# Nanobody design against a Microbacterium SseB N-terminal domain

The target is an SseB protein N-terminal domain-containing protein from an unclassified Microbacterium, possibly represented here by a single domain. The site spans strands, neighboring helices and loops, mixing hydrophobic and acidic side chains. All structures and binding outcomes come from computation, not from laboratory measurement.

Target sequence: MRSRASGTGVIIPPFLYLPVREGAGTGRYAEMRRIPDGRQALIAFTALDRLADGCGLEQPWIVVQTDALGYLKTEQPFDLVLFDPTFADHLTHEGRLL

Starting binder, a 122-residue nanobody: QVQLVETGGGLVQAGGSLRLSCAASGNTSSIQATGWYRQAPGKQRELVAAIFNSGRTKYADSVQGRFTISRDNAKNAVYLQMNSLTPEDTAVYFCNAVAGRLTGISVSTRYWGQGTQVTVSS

Backbone model:
């Protein structure tokens, strides 16, 4: 997985595309990944074509306002945001993140 | 709601060309990407081409260089120009749109057309 952490050199738009997966029942959950240092990262994209590059064309997503990430953090805790990451082929299947 | 209607399918000899059209109506401002999928009998539906609102395009390897996707925003239409057709291109071709609002919380929604048959004879 390659990406940039928030801050240096990244212009953060007012909204973000978040890949999601279905949980128990009808709930949808934002995709999270643990990075090598042990921190939990929220997976986010700054444009839909970048989400398609990283996850695939079949990936379900939601749009959230960037200033609402604090609310999301209370529902699904994370330590940092990875913007526009890429994933190795074995981490995706049929156009979606595994 | 978004409605998609495909036209332009038909019978063509190998080596020939066809142009498919996908007309969108309804809440077309919510569309973020439009594409073409195809399904041959007994096979899974597969991506053929996609075009994003940014203008960027993606193609399946099997059609790269032969097919071109394009968009006419004034007509709310997306086209697939198919050249150098072979019998392996025979399938029902479906238009697909992915929609979502950029205001508030919006979950992606996919819309499909009813499909148009393309048959390539040898």

Numbering runs sequentially along each chain rather than following an antibody scheme. Initially, the binder's CDR3 runs along the target strand bearing Trp61 and Val63, while CDR2 meets target Leu48, Asp49, Ala52, Asp53 and Leu57. Every substitution is in the binder and is made on the parent sequence, meaning the best design so far.

## 1. CDR3 position 104

With Gly104 to Arg in place, the binder is predicted to bind better. Glycine only grazes target Val63 and Gln65, whereas arginine forms a backbone-to-backbone hydrogen bond with Gln65 and packs against target Ala68. Binder Ser54 also gains a hydrogen bond to target Asp49. Replacing flexible glycine may steady the loop against the strand. The substitution is carried forward.

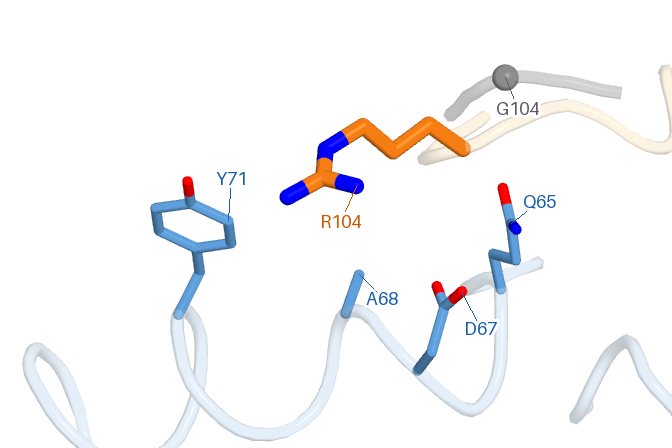
Gly104 to Arg beside target Gln65, Asp67, Ala68 and Tyr71, with the old side chain gray, the new one orange and target residues blue. Throughout, dashed lines are the polar contacts of just the one model drawn; a bond that most other predictions lack is treated as absent in the text.

## 2. CDR3 positions 104, 105 and 108

For Arg104 to Lys, Ile105 to Thr and Ser108 to Val, the predicted outlook is strongly negative. No reliable pose emerges. In the parent, Ser108 pairs its backbone with target Trp61 and also hydrogen-bonds to that residue's backbone through its side chain. Valine lacks the hydroxyl for this, though the other substitutions could also be responsible. The parent sequence stays.

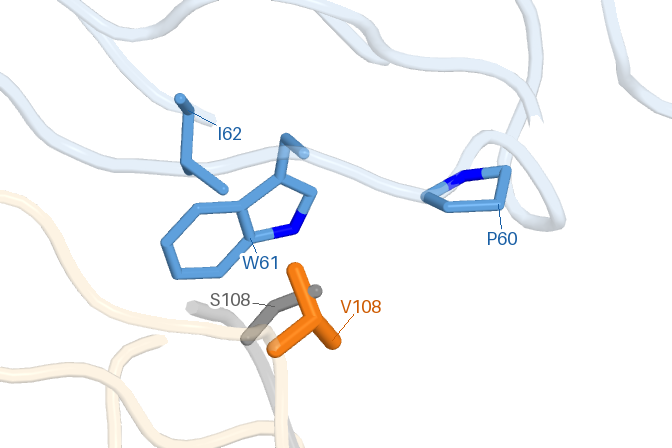
Ser108 to Val beside target Pro60, Trp61 and Ile62.

## 3. CDR3 position 102

The Leu102 to Trp variant has far weaker predicted binding than the parent sequence. Leucine rests on target Phe15 and Val63, while the variant has no dependable placement. Since this substitution comes alone, it suggests that the hydrophobic patch suits leucine but cannot accommodate a bulky indole. Leu102 is kept.

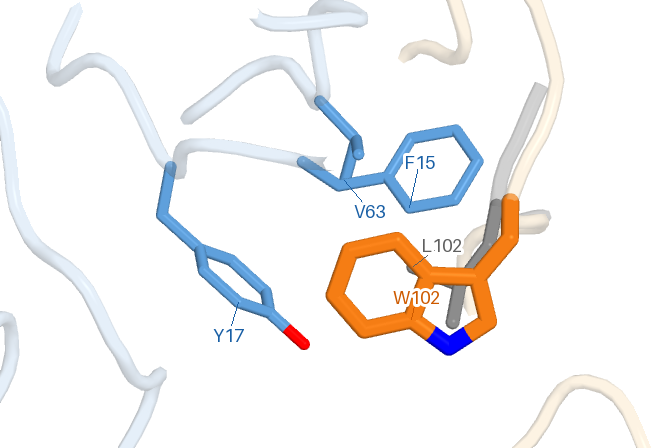
Leu102 to Trp beside target Phe15, Tyr17 and Val63.

## 4. CDR1 position 34

With Thr34 to Met in place, the binder is expected to bind about as well as before. Neither side chain makes a lasting contact with the target, which probably explains the indifference. The substitution is not adopted.

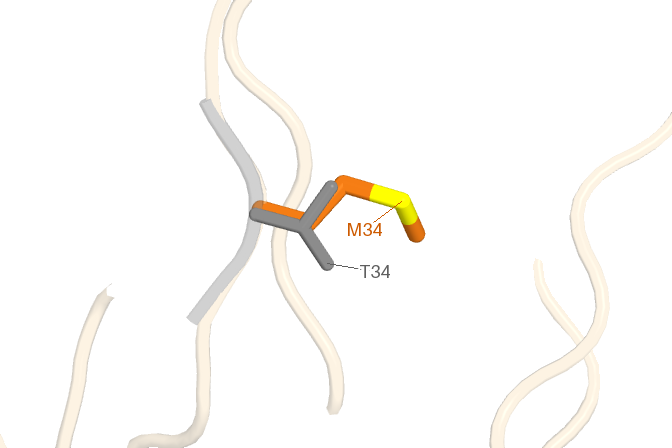
Thr34 to Met, with no target residue close enough to be drawn.

## 5. Positions 52, 103, 105 and 106

For Phe52 to Ile, Thr103 to Lys, Ile105 to Val and Ser106 to Gly, the computed outlook is much poorer. The complex cannot be placed with confidence. In the parent, CDR2's Phe52 covers target Leu48, Asp49, Ala52 and Leu57, and Ser106 pairs with the target Val63 backbone. Glycine can still form that bond but may loosen the strand. No single cause is isolated, and the parent sequence stands.

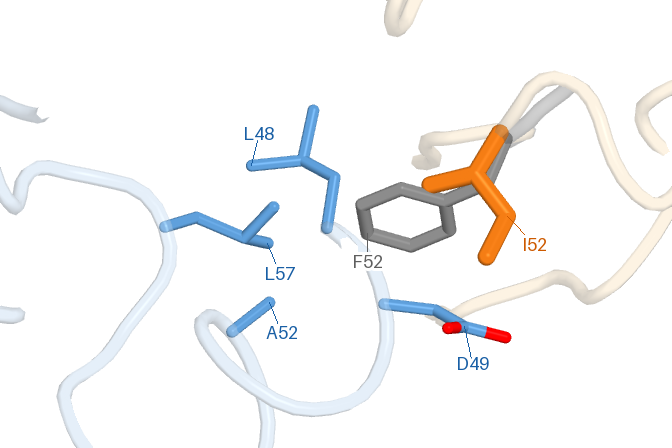
Phe52 to Ile, overlaid on the parent's pose, beside target Leu48, Asp49, Ala52 and Leu57.

## 6. CDR3 positions 98, 107 and 110

The variant combining Val98 to Leu, Val107 to Gln and Arg110 to Asn is predicted to bind far more weakly. It has no convincing pose. In the parent, Val98 touches target Trp61, Val107 touches target Arg28 and Ile62, and Arg110 hydrogen-bonds to the target Leu57 backbone. Asparagine may be too short to keep that bond, but the effects cannot be separated. None is kept.

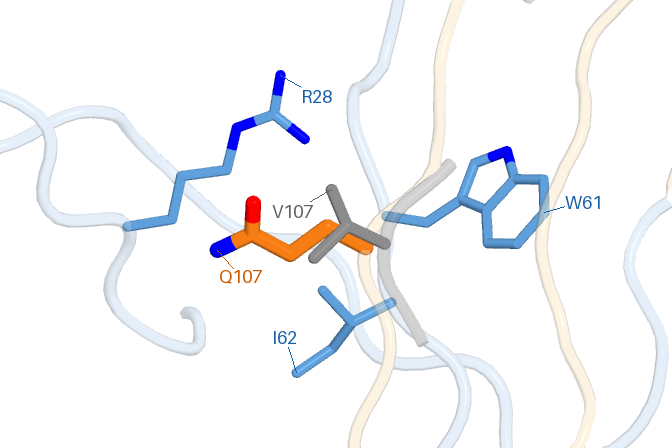
Val107 to Gln beside target Arg28, Trp61 and Ile62.

## 7. CDR3 position 103

With Thr103 to Val in place, predicted binding improves. Both residues merely brush target Phe15, Val63 and Gln65, so the contacts do not explain the gain. Trading a hydroxyl for a methyl may suit these largely nonpolar surroundings. Val103 joins the parent sequence.

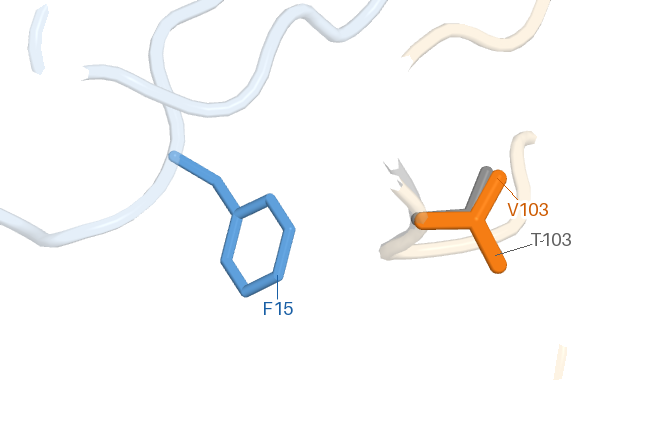
Thr103 to Val beside target Phe15.

## 8. Positions 56, 58, 100 and 101

For Arg56 to Thr, Lys58 to Tyr, Gly100 to Ala and Arg101 to Pro, the predicted outlook is positive. In CDR2, both salt bridges to target Asp53 disappear, but Thr56 hydrogen-bonds to target Asp49 and Tyr58 keeps the contact with target Leu57. In CDR3, Ala100 packs against target Trp61, which glycine hardly reached, while position 101 still only skims target Val63.

Alanine and proline may also stiffen the loop. The credit belongs to the group, which is carried forward and shows that those salt bridges are dispensable in this setting.

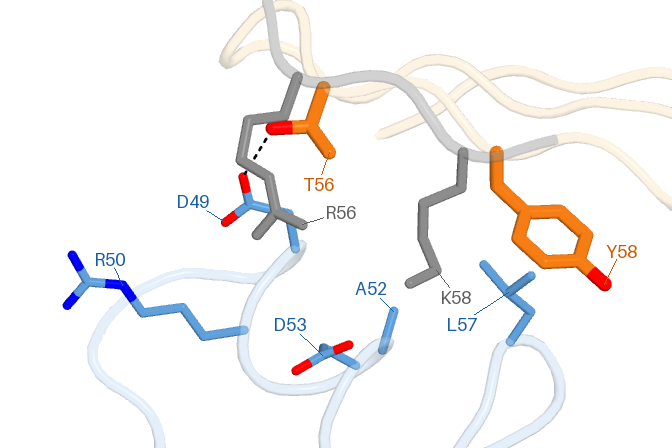
Arg56 to Thr and Lys58 to Tyr beside target Asp49, Ala52, Asp53 and Leu57.

## 9. Positions 52, 58 and 108

The variant with Phe52 to Tyr, Tyr58 to Leu and Ser108 to Val has much weaker computed binding than its parent. Its position on the target is unresolved. It adds a hydroxyl to the ring lying against target Leu48 and Leu57, removes the other ring on Leu57, and takes away the serine hydroxyl at target Trp61. Val108 is shared with variant 2, making it a suspect, though an unproven one. The parent sequence stays.

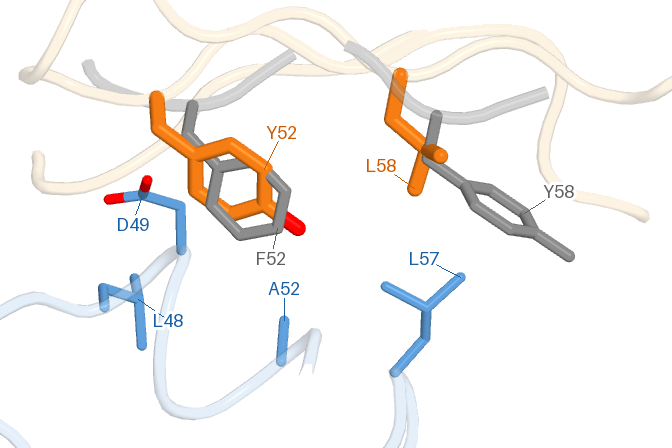
Phe52 to Tyr and Tyr58 to Leu beside target Leu48, Asp49, Ala52 and Leu57.

## 10. Positions 52, 98, 104 and 110

With Phe52 to Asp, Val98 to Asn, Arg104 to Tyr and Arg110 to Gln in place, the binder is predicted to bind far worse. No trustworthy pose is found. Asp52 would put negative charge near target Asp49, and Asn98 a polar group against target Trp61. Tyr104 cannot keep the salt bridge that Arg104 now makes with target Asp67. Any of these could contribute, and the variant is dropped.

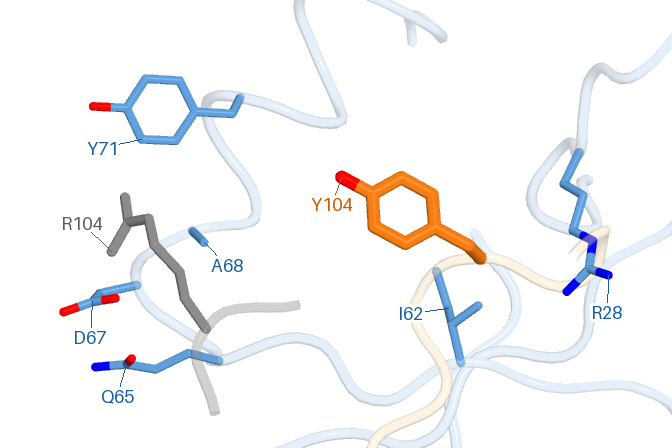
Arg104 to Tyr, overlaid on the parent's pose, near target Gln65, Asp67, Ala68 and Tyr71.

## 11. Positions 33, 52 and 107

For Ala33 to Ile, Phe52 to Leu and Val107 to Glu, the modelled outlook is favorable. CDR1's Ile33 packs against target Leu48, which alanine scarcely touched. Leu52 holds target Leu48 and Asp49 but gives up Ala52 and Leu57, which binder Tyr58 and Ala50, respectively, now pick up. Tyr58 also gains a hydrogen bond to the target Asp49 backbone. Glu107 keeps target Ile62 but no longer packs against Arg28.

Other losses include binder Gln32's hydrogen bond to target Tyr17. The smaller Leu52 may let its neighbors settle closer, although its effect is not isolated. All three substitutions are carried forward.

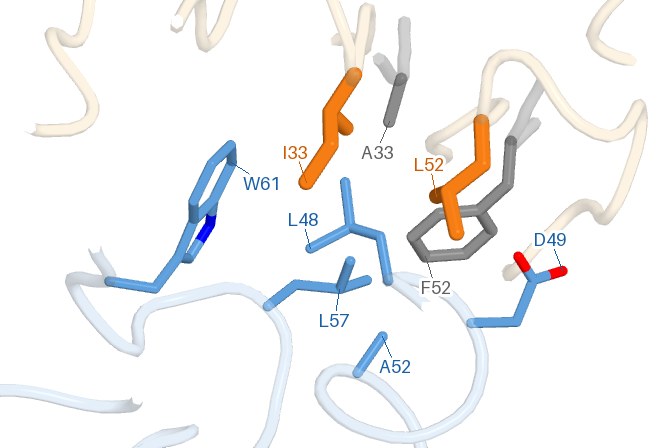
Phe52 to Leu and Ala33 to Ile beside target Leu48, Asp49, Ala52, Leu57 and Trp61.

## 12. Positions 52, 56 and 104

The variant with Leu52 to Phe, Thr56 to Arg and Arg104 to Leu is expected to bind far more weakly than the parent sequence. Phe52 regains its broad footprint and Arg56 forms salt bridges with target Asp49 and Asp53, but binder Ala50, Ser54 and Tyr58 lose contacts. Leu104 keeps the backbone bond to target Gln65 without the salt bridge to Asp67. Because Phe52 and Arg56 served in earlier parents, that lost charge is a reasonable suspect, though their surroundings have changed too. The parent is retained.

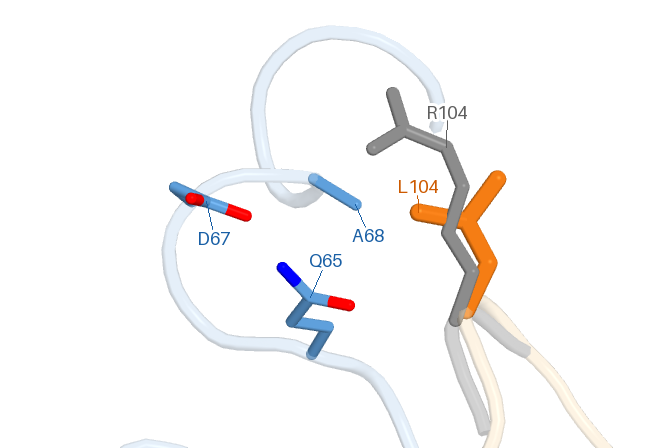
Arg104 to Leu beside target Gln65, Asp67 and Ala68.

## 13. Positions 56, 101 and 108

With Thr56 to Asp, Pro101 to Gly and Ser108 to Asn in place, predicted binding falls sharply. The variant lacks a credible pose. Asp56 may repel target Asp49, and Gly101 may relax the loop. Asn108 is polar but may fit poorly where serine now bonds with both target Trp61 and Arg28. None is adopted.

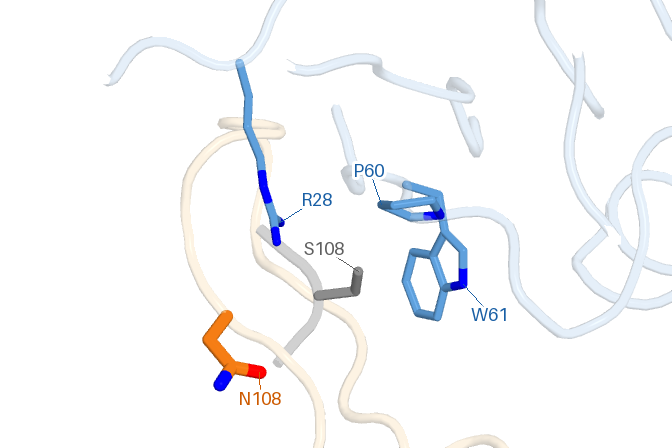
Ser108 to Asn, overlaid on the parent's pose, beside target Arg28, Pro60 and Trp61.

## 14. Positions 56, 98, 106 and 108

For Thr56 to Arg, Val98 to Tyr, Ser106 to Gly and Ser108 to Leu, the computed outlook is very unfavorable. No binding arrangement is well supported. Larger residues at 98 and 108 could crowd target Trp61, while Gly106 could loosen the pairing with target Val63. Their shares are unknown, and the parent sequence remains.

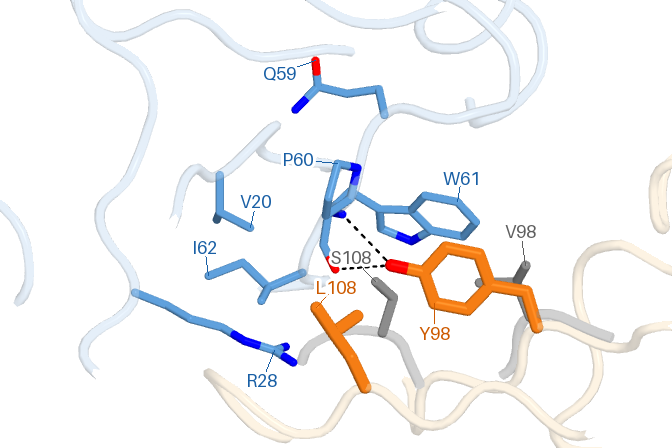
Ser108 to Leu and Val98 to Tyr near target Arg28, Pro60, Trp61 and Ile62.

## 15. Positions 58, 102, 104 and 108

The variant with Tyr58 to Trp, Leu102 to His, Arg104 to Asp and Ser108 to His has far weaker predicted binding. Trp58 keeps target Leu57 but loses Ala52 and the hydrogen bonds to Asp49 and Asp53. Asp104 replaces the salt bridge to target Asp67 with a like charge. His102 retains its packing and adds a hydrogen bond to target Tyr17, while His108 keeps the Trp61 bonds but loses the one to target Arg28. The losses at 58 and 104 may matter most, and the variant is set aside.

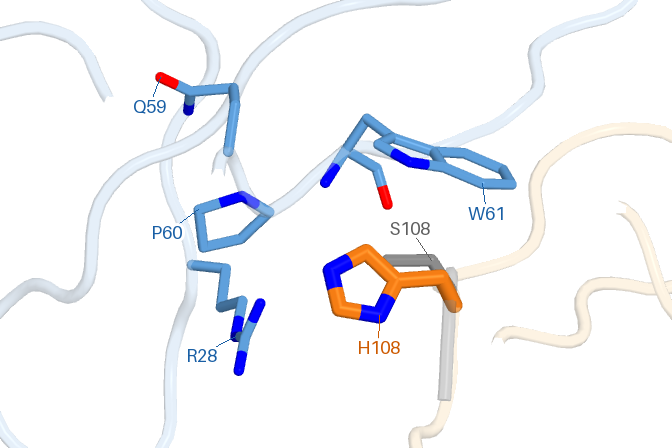
Ser108 to His beside target Arg28, Gln59, Pro60 and Trp61.

## 16. CDR3 positions 100, 103 and 106

With Ala100 to Tyr, Val103 to Leu and Ser106 to Lys in place, the binder is expected to bind much worse. Tyr100 spreads over target Trp61, Ile62 and Val63 and hydrogen-bonds to the Val63 backbone. However, Lys106 loses the backbone pairing with Val63, Leu103 makes no stable contact, and binder Leu102 leaves target Phe15 and Val63. The ring may be prying the loop off the strand. The parent sequence stays.

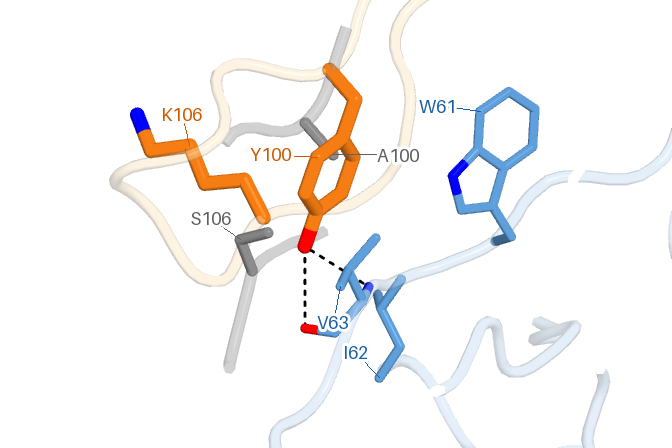
Ala100 to Tyr and Ser106 to Lys beside target Trp61, Ile62 and Val63.

## 17. CDR3 position 100

For Ala100 to Thr, the predicted outlook is negative. Threonine adds a hydrogen bond to target Trp61 and packing against Val63. Other contacts appear too, while binder Tyr58 loses its bond to the target Asp49 backbone. The contacts do not readily explain the decline, though a branched, polar group may fit this spot less well than a methyl. Ala100 is kept.

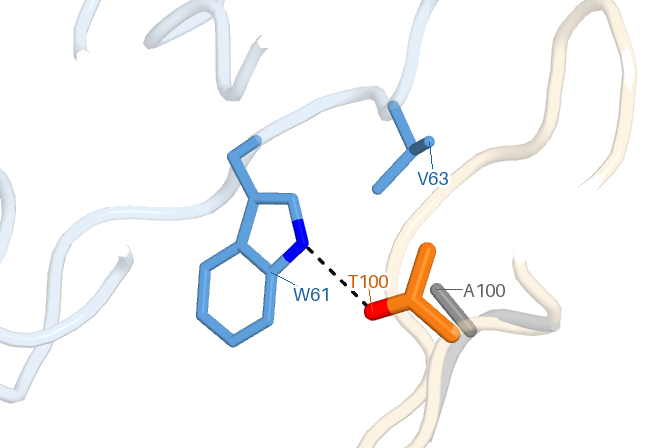
Ala100 to Thr beside target Trp61 and Val63.

## The final design

The best design is variant 11, which accumulates the substitutions of variants 1, 7, 8 and 11. Its predicted binding is far better than the starting binder's, and its interface is modelled with confidence.

Final sequence: QVQLVETGGGLVQAGGSLRLSCAASGNTSSIQITGWYRQAPGKQRELVAAILNSGTTYYADSVQGRFTISRDNAKNAVYLQMNSLTPEDTAVYFCNAVAAPLVRISESTRYWGQGTQVTVSS

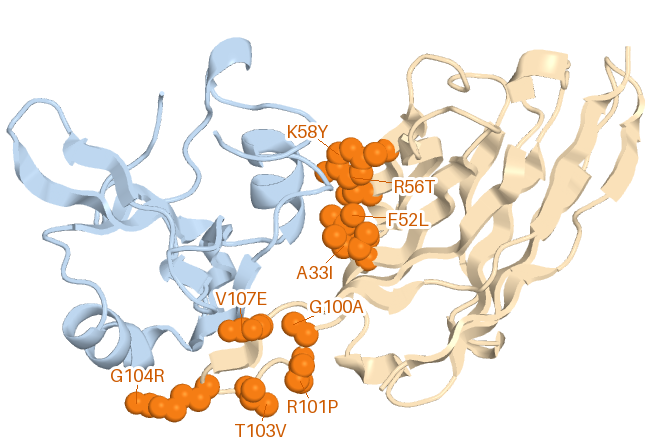
The whole final complex, with the target pale blue, the binder pale orange and side chains that differ from the start as orange spheres.

## What the predictions favor

The predictions favor a CDR3 that pairs its backbone with the target strand, joining binder Arg104 to Gln65, Ser106 to Val63 and Ser108 to Trp61. Both serines are worth keeping, since every variant replacing either fares far worse, although always alongside other substitutions. Arginine at 104 also complements target Asp67.

Modest nonpolar side chains suit the surrounding surface: binder Val98 and Ala100 on target Trp61, Leu102 on target Phe15 and Val63, and valine at 103. Single substitutions argue directly against tryptophan at 102 and threonine at 100.

Across the site, the favored arrangement puts binder Ile33 and Leu52 on target Leu48, and binder Leu47, Ala50 and Tyr58 on target Leu57. Neutral hydroxyl-bearing residues at binder 54, 56 and 58 hydrogen-bond to the acidic helix carrying target Asp49 and Asp53. Framework Tyr37 holds target Glu58, and binder Arg110 reaches the target Leu57 backbone.

Added bulk around target Trp61, glycine in the paired stretch of CDR3 and acidic residues facing target Asp49 or Asp67 are best avoided, though that evidence comes mostly from combined substitutions. Extra contacts alone do not ensure better predicted binding.